Scientist: The target is Telomeric repeat-binding factor 2: MKKKILSMLLVGTMALSMTACGSGKESGVSEAEYDKVVKERDQYKEELEEIKKKEEESKETKEFKVGETWEVDGKFKVTVNSVIATDYRNQFDESNPAAVYVINYTYENIGLKEDLYVNFESKVVDNAGKVASSYPGDTEKYPESVPTGAFCEAEVTIGVENAGSFKDYVSIYDDDYNEYSAIFNLEVQ

The starting minibinder is: SKEEILRAIIEIIKTLEGIIKTLDKLFKEAKGDPNIQGVLHEALKDTREAINDLKRADFQIQKQ

Backbone model:
């Protein structure tokens, strides 16, 4: 048995089916239904493209200052409320920083199923470009893991070799472990 | 003595901070394996909470 004209019969059958769909009571509905389906497909495609665009924009590293809110829609938001220099020094810590800063910040778990913990002490770069570190300070507002819908106001203390403005690099992972990053350009009052 | 305890707490905090750096590296190396990433992510959270508890203890003991 050869595949002689089977292809042409299949194509002809498909064409007749499309033509049959376009005739009579069913056919009138078929043409109108086709146009509606195409419209709905194009609307869904447009909606999907907008969702993809918003997700890609959310993954771009953004920069914030004191008082500005970093929000990833449907997931979380983070705001640095203040940065204050302190004279407190821990006599049992051997470092000798030029300045010690207290960062007060708030974070909210908007829609993550996992508990959210936001760390502001992990990656800090001081005014001269040197990596700075956490300092064992005297604040009592400790960051805590918070469930969906909850928020935390926290304070962390950092010590720097070079006083002045600094950069705080923050990463947060969503429930699928996609990384979202922000740079907080912080100034001391 | 109280001073020995406070110095030990600071030393433990610094050791745990070093462990955090190692766990962060392992978490990033585990990209593409959500089961491993999940376990490491939980370990990171627990370690950070322990550091916070030690910082609290340090300050509270100093106040006595």
């Amino acid at each position: 048995m050869k595949k002689k004209i089977l292809s042409m019969l299949l194509v002809g059958t498909m064409a007749l089916s499309m033509t049959a769909c376009g005739s009579g009571k069913e056919s009138g509905v078929s043409e109108a239904e086709y146009d509606k389906v195409v419209k709905e497909r194009d609307q869904y495609k447009e909606e999907l493209e907008e969702i993809k665009k918003k997700e890609e924009e959310s993954k771009e590293t953004k920069e914030f200052k004191v008082g500005e809110t970093w929000e990833v829609d449907g997931k979380f938001k983070v705001t640095v409320n203040s940065v204050i220099a302190t004279d407190y020094r821990n006599q049992f810590d051997e470092s000798n920083p030029a300045a010690v800063y207290v960062i007060n910040y708030t974070y909210e778990n908007i829609g993550l199923k996992e508990d959210l913990y936001v760390n502001f002490e992990s990656k800090v770069v001081d005014n001269a470009g040197k990596v700075a570190s956490s300092y064992p300070g005297d604040t009592e507002k400790y960051p805590e893991s918070v469930p969906t819908g909850a928020f935390c106001e926290a304070e962390v203390t950092i010590g720097v070799e070079n006083a002045g403005s600094f950069k705080d690099y923050v990463s947060i992972y969503d429930d699928d472990y996609n990384e979202y990053s922000a740079i907080f350009n912080l100034e001391v009052q | 003595s109280k001073e020995e305890i406070l110095r030990a707490i600071i030393e433990i905090i610094k050791t745990l901070e070093g462990i955090i750096k190692t766990l962060d590296k392992l978490f990033k190396e585990a990209k593409g394996d959500p089961n491993i990433q999940g376990v490491l992510h939980e370990a990171l959270k627990d370690t950070r909470e322990a550091i916070n508890d030690l910082k609290r203890a340090d300050f509270q003991i100093q106040k006595q």

All structures and binding effects discussed here are computed, not measured.

Binder Lys45 grazes target Asp115 and Ser145. Is the K45Y mutant a tighter or looser binder than the starting sequence?

Colleague: Far looser, by prediction. No reliable pose emerges, perhaps because the bulky ring fits poorly against these polar loops.

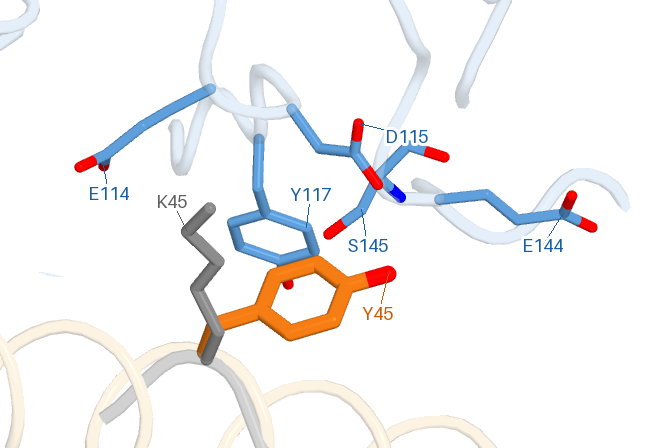
K45Y overlaid on the parent's pose near target Glu114, Asp115 and Ser145, with the old side chain gray, the new orange and target residues blue. The close-ups each come from a single predicted structure, whose polar contacts are dashed; the text counts only contacts that most of the models share.

Scientist: Binder Glu17 just brushes target Ser134. Does E17L weaken binding?

Colleague: Yes, predicted binding falls sharply, with no dependable pose. Leucine may be too greasy for this polar spot.

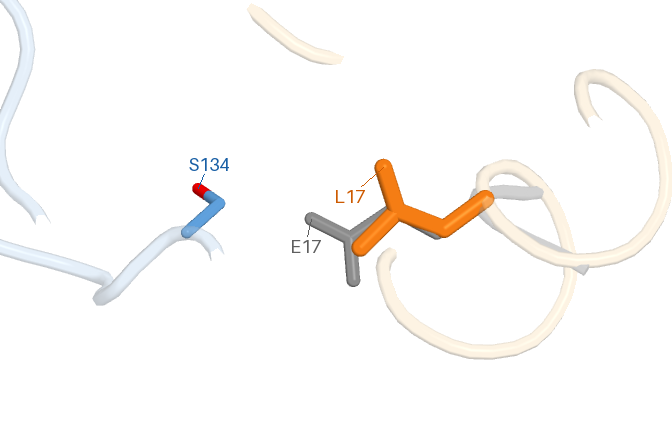
E17L overlaid on the parent's pose beside target Ser134.

Scientist: I only have budget for mutants that improve binding. Does R48N qualify? Binder Arg48 rests against target Tyr117.

Colleague: It qualifies; predicted binding goes up. Asn48 keeps that contact and hydrogen-bonds to target Asn119, while binder Lys45 gains a salt bridge to target Glu114. The shorter amide probably fits this loop better. This becomes the parent sequence.

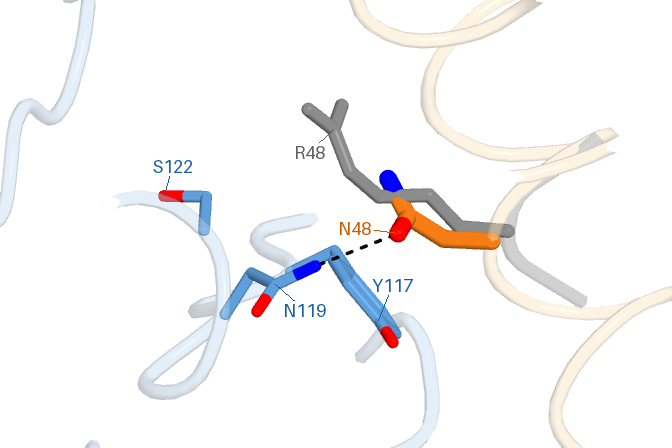
R48N with target Tyr117, Asn119 and Ser122.

Scientist: Binder Leu6 touches target Phe92, and Glu17 now hydrogen-bonds to target Ser134. Binder Phe27 meets target Tyr173 and Tyr177, with Gly38 grazing the latter. Is L6I+E17R+F27L+G38M tighter or looser than the parent sequence?

Colleague: Much looser, as modelled. Ile6 keeps its contact, Arg17 bonds to target Glu121's backbone, and Met38 reaches target Tyr177, which Leu27 loses. Binder His41 and Lys45 also lose hydrogen bonds. Reduced aromatic packing may contribute, but no edit is isolated.

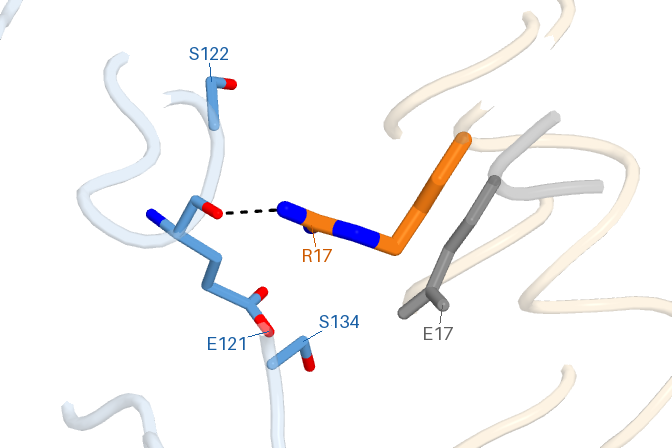
E17R with target Glu121, Ser122 and Ser134.

Scientist: Binder Arg7 and Gln62 touch target Phe92, Lys14 pairs with target Asp93, and Asp58 and Gln62 bond to target Asn90. Does R7K+K14R+D58G+Q62I weaken binding?

Colleague: Yes, it is predicted to. Lys7 and Ile62 still touch Phe92, and Arg14 keeps the salt bridge while adding bonds to target Ser134. However, bonds to target Asn90 and Tyr88 vanish, and glycine may loosen the helix.

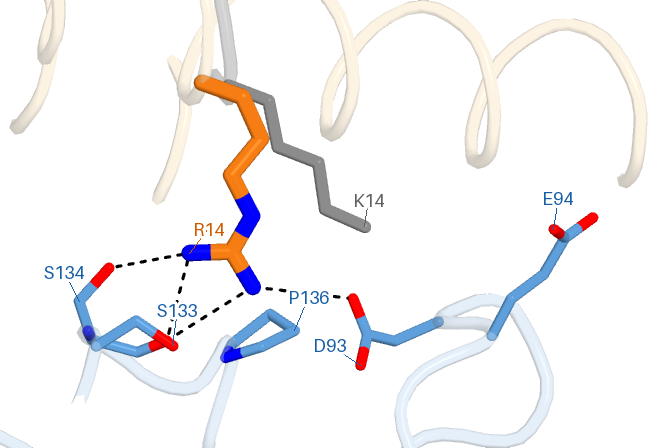
K14R with target Asp93 and Ser134.

Scientist: Binder Leu6, Glu17, Gln37 and Arg56 contact target Phe92, Ser134, Tyr177 and Tyr142, respectively. Does L6F+E17H+Q37M+R56M earn a place in my budget?

Colleague: It doesn't; computed binding goes down. Each replacement keeps its partner, but binder Glu49 and Lys55 each lose a hydrogen bond, as does the backbone at 56. Those small losses may add up.

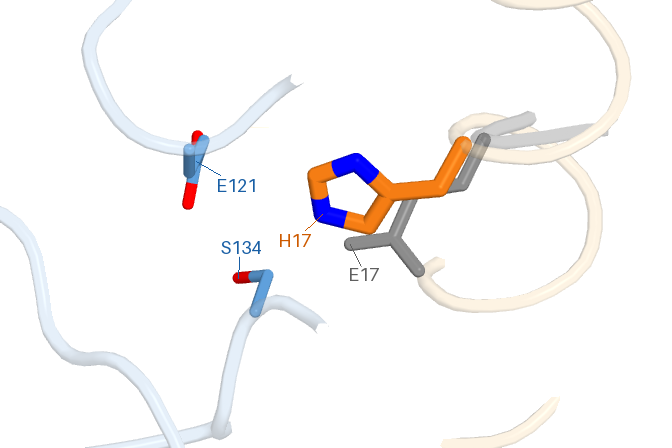
E17H with target Glu121 and Ser134.

Scientist: Binder Leu6 and Gln62 share target Phe92, Lys28 skims target Tyr173, and Phe59 lies against target Asp138 and Glu140. Is L6F+K28H+F59H+Q62R tighter or looser?

Colleague: Far looser in the prediction. Phe92 stays covered, His28 bonds to target Tyr173 and Glu179, and His59 to target Glu140, although Arg62 lacks glutamine's bond to target Tyr88. The contacts don't explain so large a drop.

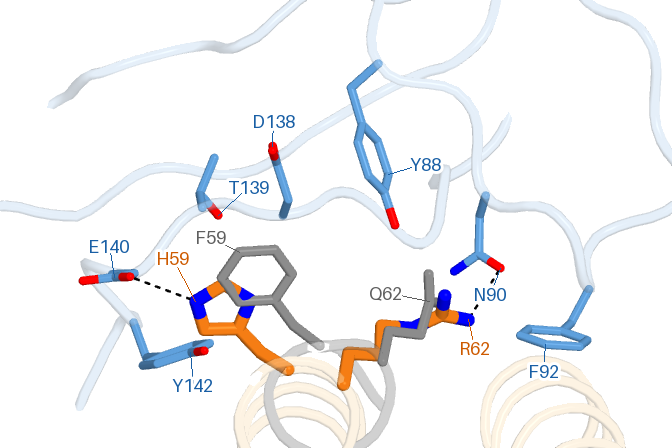
F59H+Q62R with target Tyr88, Asn90, Phe92, Asp138 and Glu140.

Scientist: Binder Leu6 and Ile10 sit against target Phe92, while Glu49 and Asp58 bond to target Ser145 and Asn90, respectively. Does L6F+I10V+E49P+D58P weaken binding?

Colleague: Yes, severely, by prediction, leaving no trustworthy pose. Proline lacks the backbone hydrogen a helix needs, so two plausibly disrupt the second helix, though the other edits may contribute.

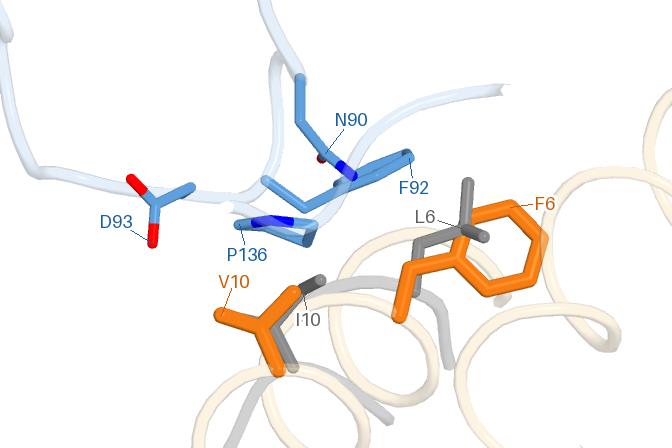
L6F+I10V with target Phe92, Asp93 and Pro136.

Scientist: Binder Phe27, Gln37 and His41 gather around target Tyr177, and Asn52 bonds to target Tyr117 and Pro143. Does F27M+Q37Y+H41R+N52V qualify as an improvement?

Colleague: It doesn't; modelled binding plunges. Tyr37 and Arg41 still meet Tyr177, but Met27 doesn't. Val52 cannot make asparagine's side-chain hydrogen bonds, and binder Lys45 loses its salt bridge. Any of these losses could matter.

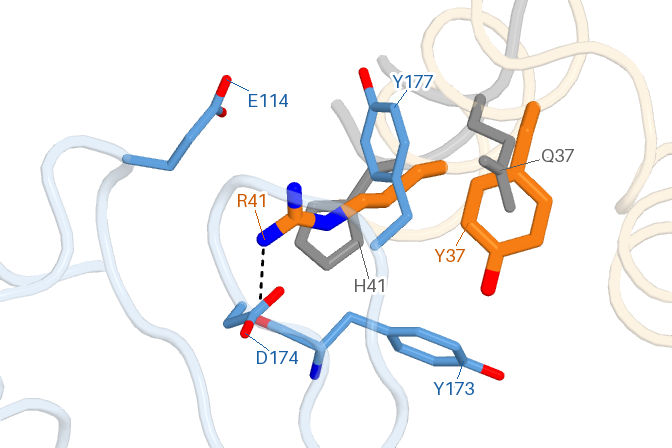
Q37Y+H41R with target Glu114, Tyr173 and Tyr177.

Scientist: Binder Lys45 pairs with target Glu114, bonds to target Asp115's backbone and touches target Tyr117. Is K45V tighter or looser?

Colleague: Neither; predicted affinity roughly matches the parent sequence, which stays. Val45 keeps only the Tyr117 contact. The salt bridge thus seems dispensable, suggesting that tyrosine's problem here is bulk.

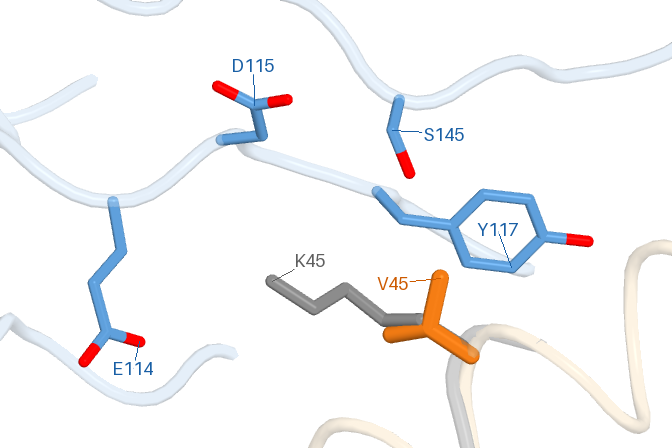
K45V with target Glu114, Asp115 and Tyr117.

Scientist: Does E17F, replacing the binder glutamate bonded to target Ser134, weaken binding?

Colleague: Yes, the expected loss is large, and no convincing pose appears. As with leucine, a sizeable hydrophobic group seems unsuited to these polar neighbours.

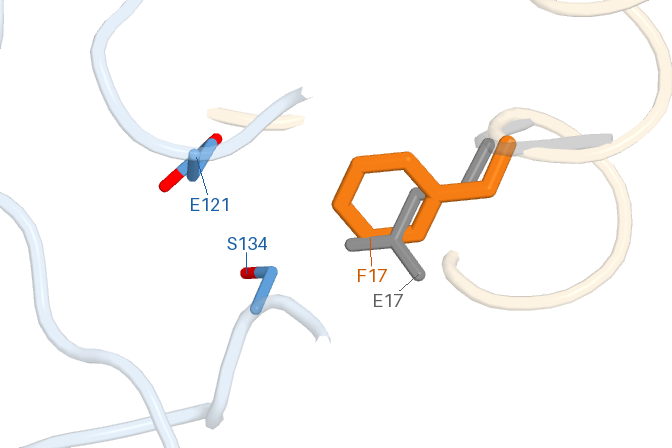
E17F overlaid on the parent's pose near target Glu121 and Ser134.

Scientist: Binder Gln37 leans on target Tyr177. Is Q37W worth my budget?

Colleague: It isn't; predicted binding goes down. Trp37 reaches target Tyr173 and Tyr177, but binder Phe27 and His41 both lose Tyr177. The large ring probably crowds them out.

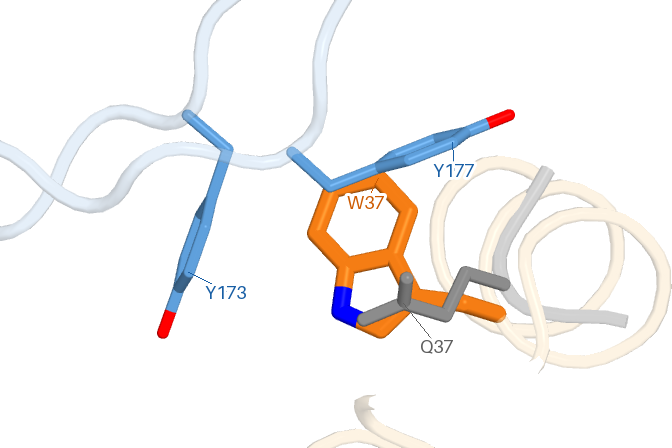
Q37W with target Tyr173 and Tyr177.

Scientist: Binder Lys14 forms a salt bridge with target Asp93. Is K14A tighter or looser?

Colleague: Far looser, as computed. Ala14 makes no lasting contact and the binder shifts, suggesting that this charge pair anchors the first helix.

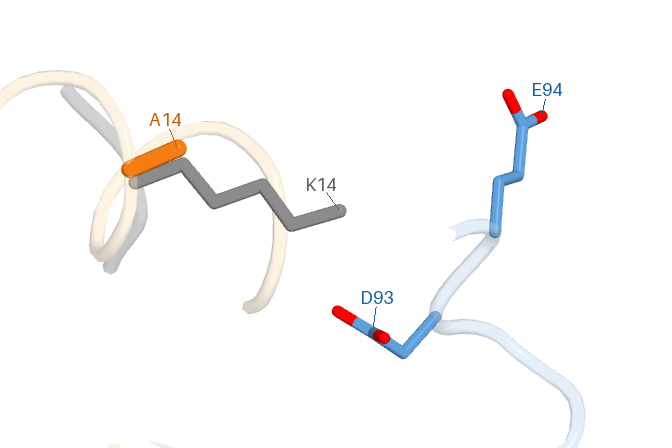
K14A with target Asp93 and Glu94.

Scientist: Binder Arg56 lies against target Tyr142, with a backbone hydrogen bond too. Does R56K weaken binding?

Colleague: No, predicted binding looks unaffected, and the parent sequence stays. Lys56 loses the bond but keeps the packing, which a similarly long side chain can apparently supply.

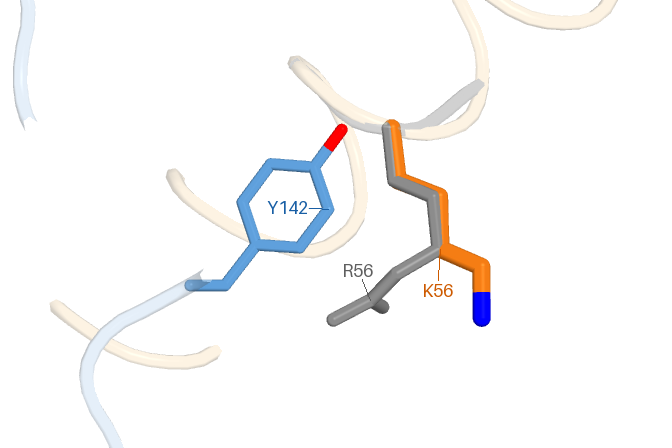
R56K with target Tyr142.

Scientist: Binder Glu11 and Asp24 have no stable target partners. Binder His41 contacts target Glu114 and Tyr177, and Phe59 meets target Asp138 and Glu140. Does E11K+D24E+H41M+F59N qualify for my budget?

Colleague: It qualifies; modelled binding rises, making this the parent sequence. Lys11 stays free, Glu24 bonds to target Ser122, and Met41 nestles against target Tyr173 and Tyr177. Asn59 bonds to the target's Tyr142 and Thr139 backbone. Flexible packing on the rings and an amide facing the polar loop may outweigh bonds lost elsewhere, but no single edit can take credit.

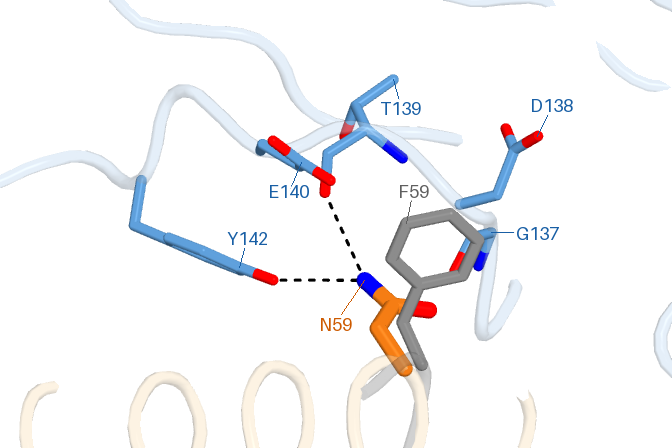
F59N with target Asp138, Thr139 and Tyr142.

Scientist: Binder Arg7 touches target Phe92, Glu17 bonds to target Ser134, Lys55 pairs with target Glu121, and Asn59 holds that polar loop. Is R7E+E17Q+K55V+N59L tighter or looser?

Colleague: Much looser by prediction, with no reliable pose. Valine and leucine cannot replace the salt bridge and hydrogen bonds, a plausible cause that these combined edits leave unproven.

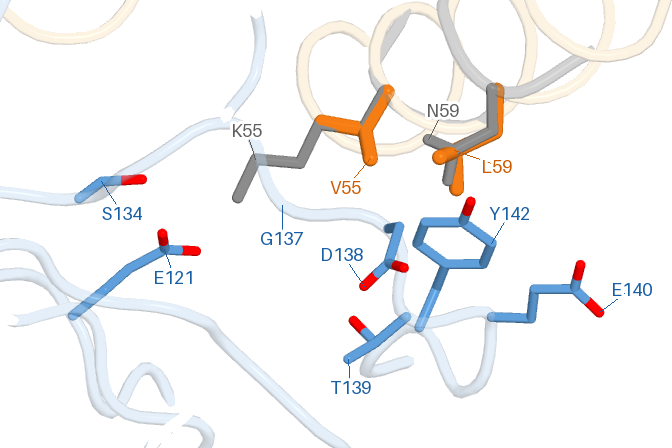
K55V+N59L overlaid on the parent's pose near target Glu121, Thr139 and Tyr142.

Scientist: Binder Glu17 bonds to target Ser134 but sits near the like charge of target Glu121. Does E17S weaken binding?

Colleague: No, computed binding is about level, so the parent sequence stays. Ser17 has no persistent contact, and binder Asn48 loses its bond to target Asn119. Relief from repulsion may offset those losses.

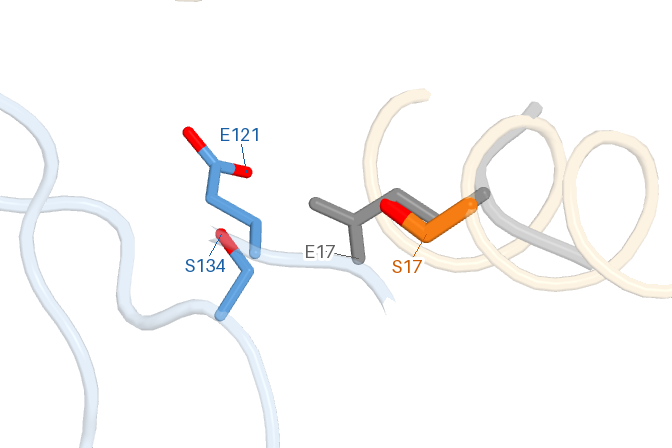
E17S with target Glu121 and Ser134.

Scientist: Which design is best overall?

Colleague: The one carrying E11K+D24E+H41M+R48N+F59N, which has a confident pose and is predicted to bind far better than the start: SKEEILRAIIKIIKTLEGIIKTLEKLFKEAKGDPNIQGVLMEALKDTNEAINDLKRADNQIQKQ

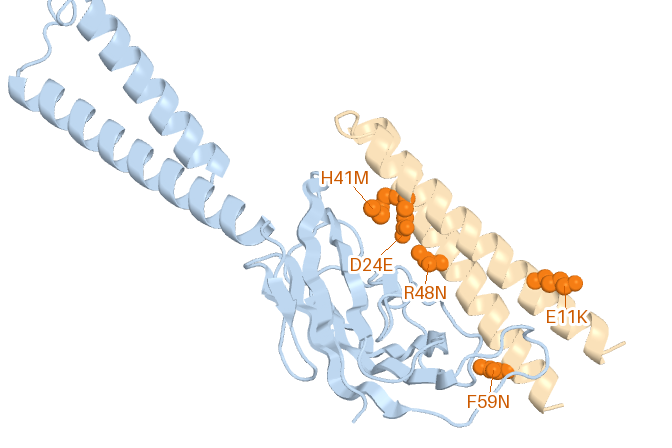
The final complex, with the target pale blue, the binder pale orange and edited side chains as orange spheres.

Scientist: What does this target want from a binder?

Colleague: On the binder's first helix, the predictions favor hydrophobic Leu6 and Ile10 against target Phe92, and a positive charge at 14 for target Asp93. Around target Tyr173 and Tyr177, they favor the binder's aromatic Phe27 alongside flexible Gln37 and Met41.

Along the second helix, they favor polar partners: asparagines at 48, 52 and 59 for the target's loops, Lys55 for target Glu121, and Asp58 and Gln62 for target Asn90. Single edits support Lys14, Gln37 and Asn48; the rest is inferred from contacts and combined edits.

The binder appears to tolerate serine at 17, valine at 45 and lysine at 56. The predictions disfavor large hydrophobic residues at 17, bulky rings at 37 or 45, losing the charge at 14 and, less certainly, proline or added glycine in the second helix.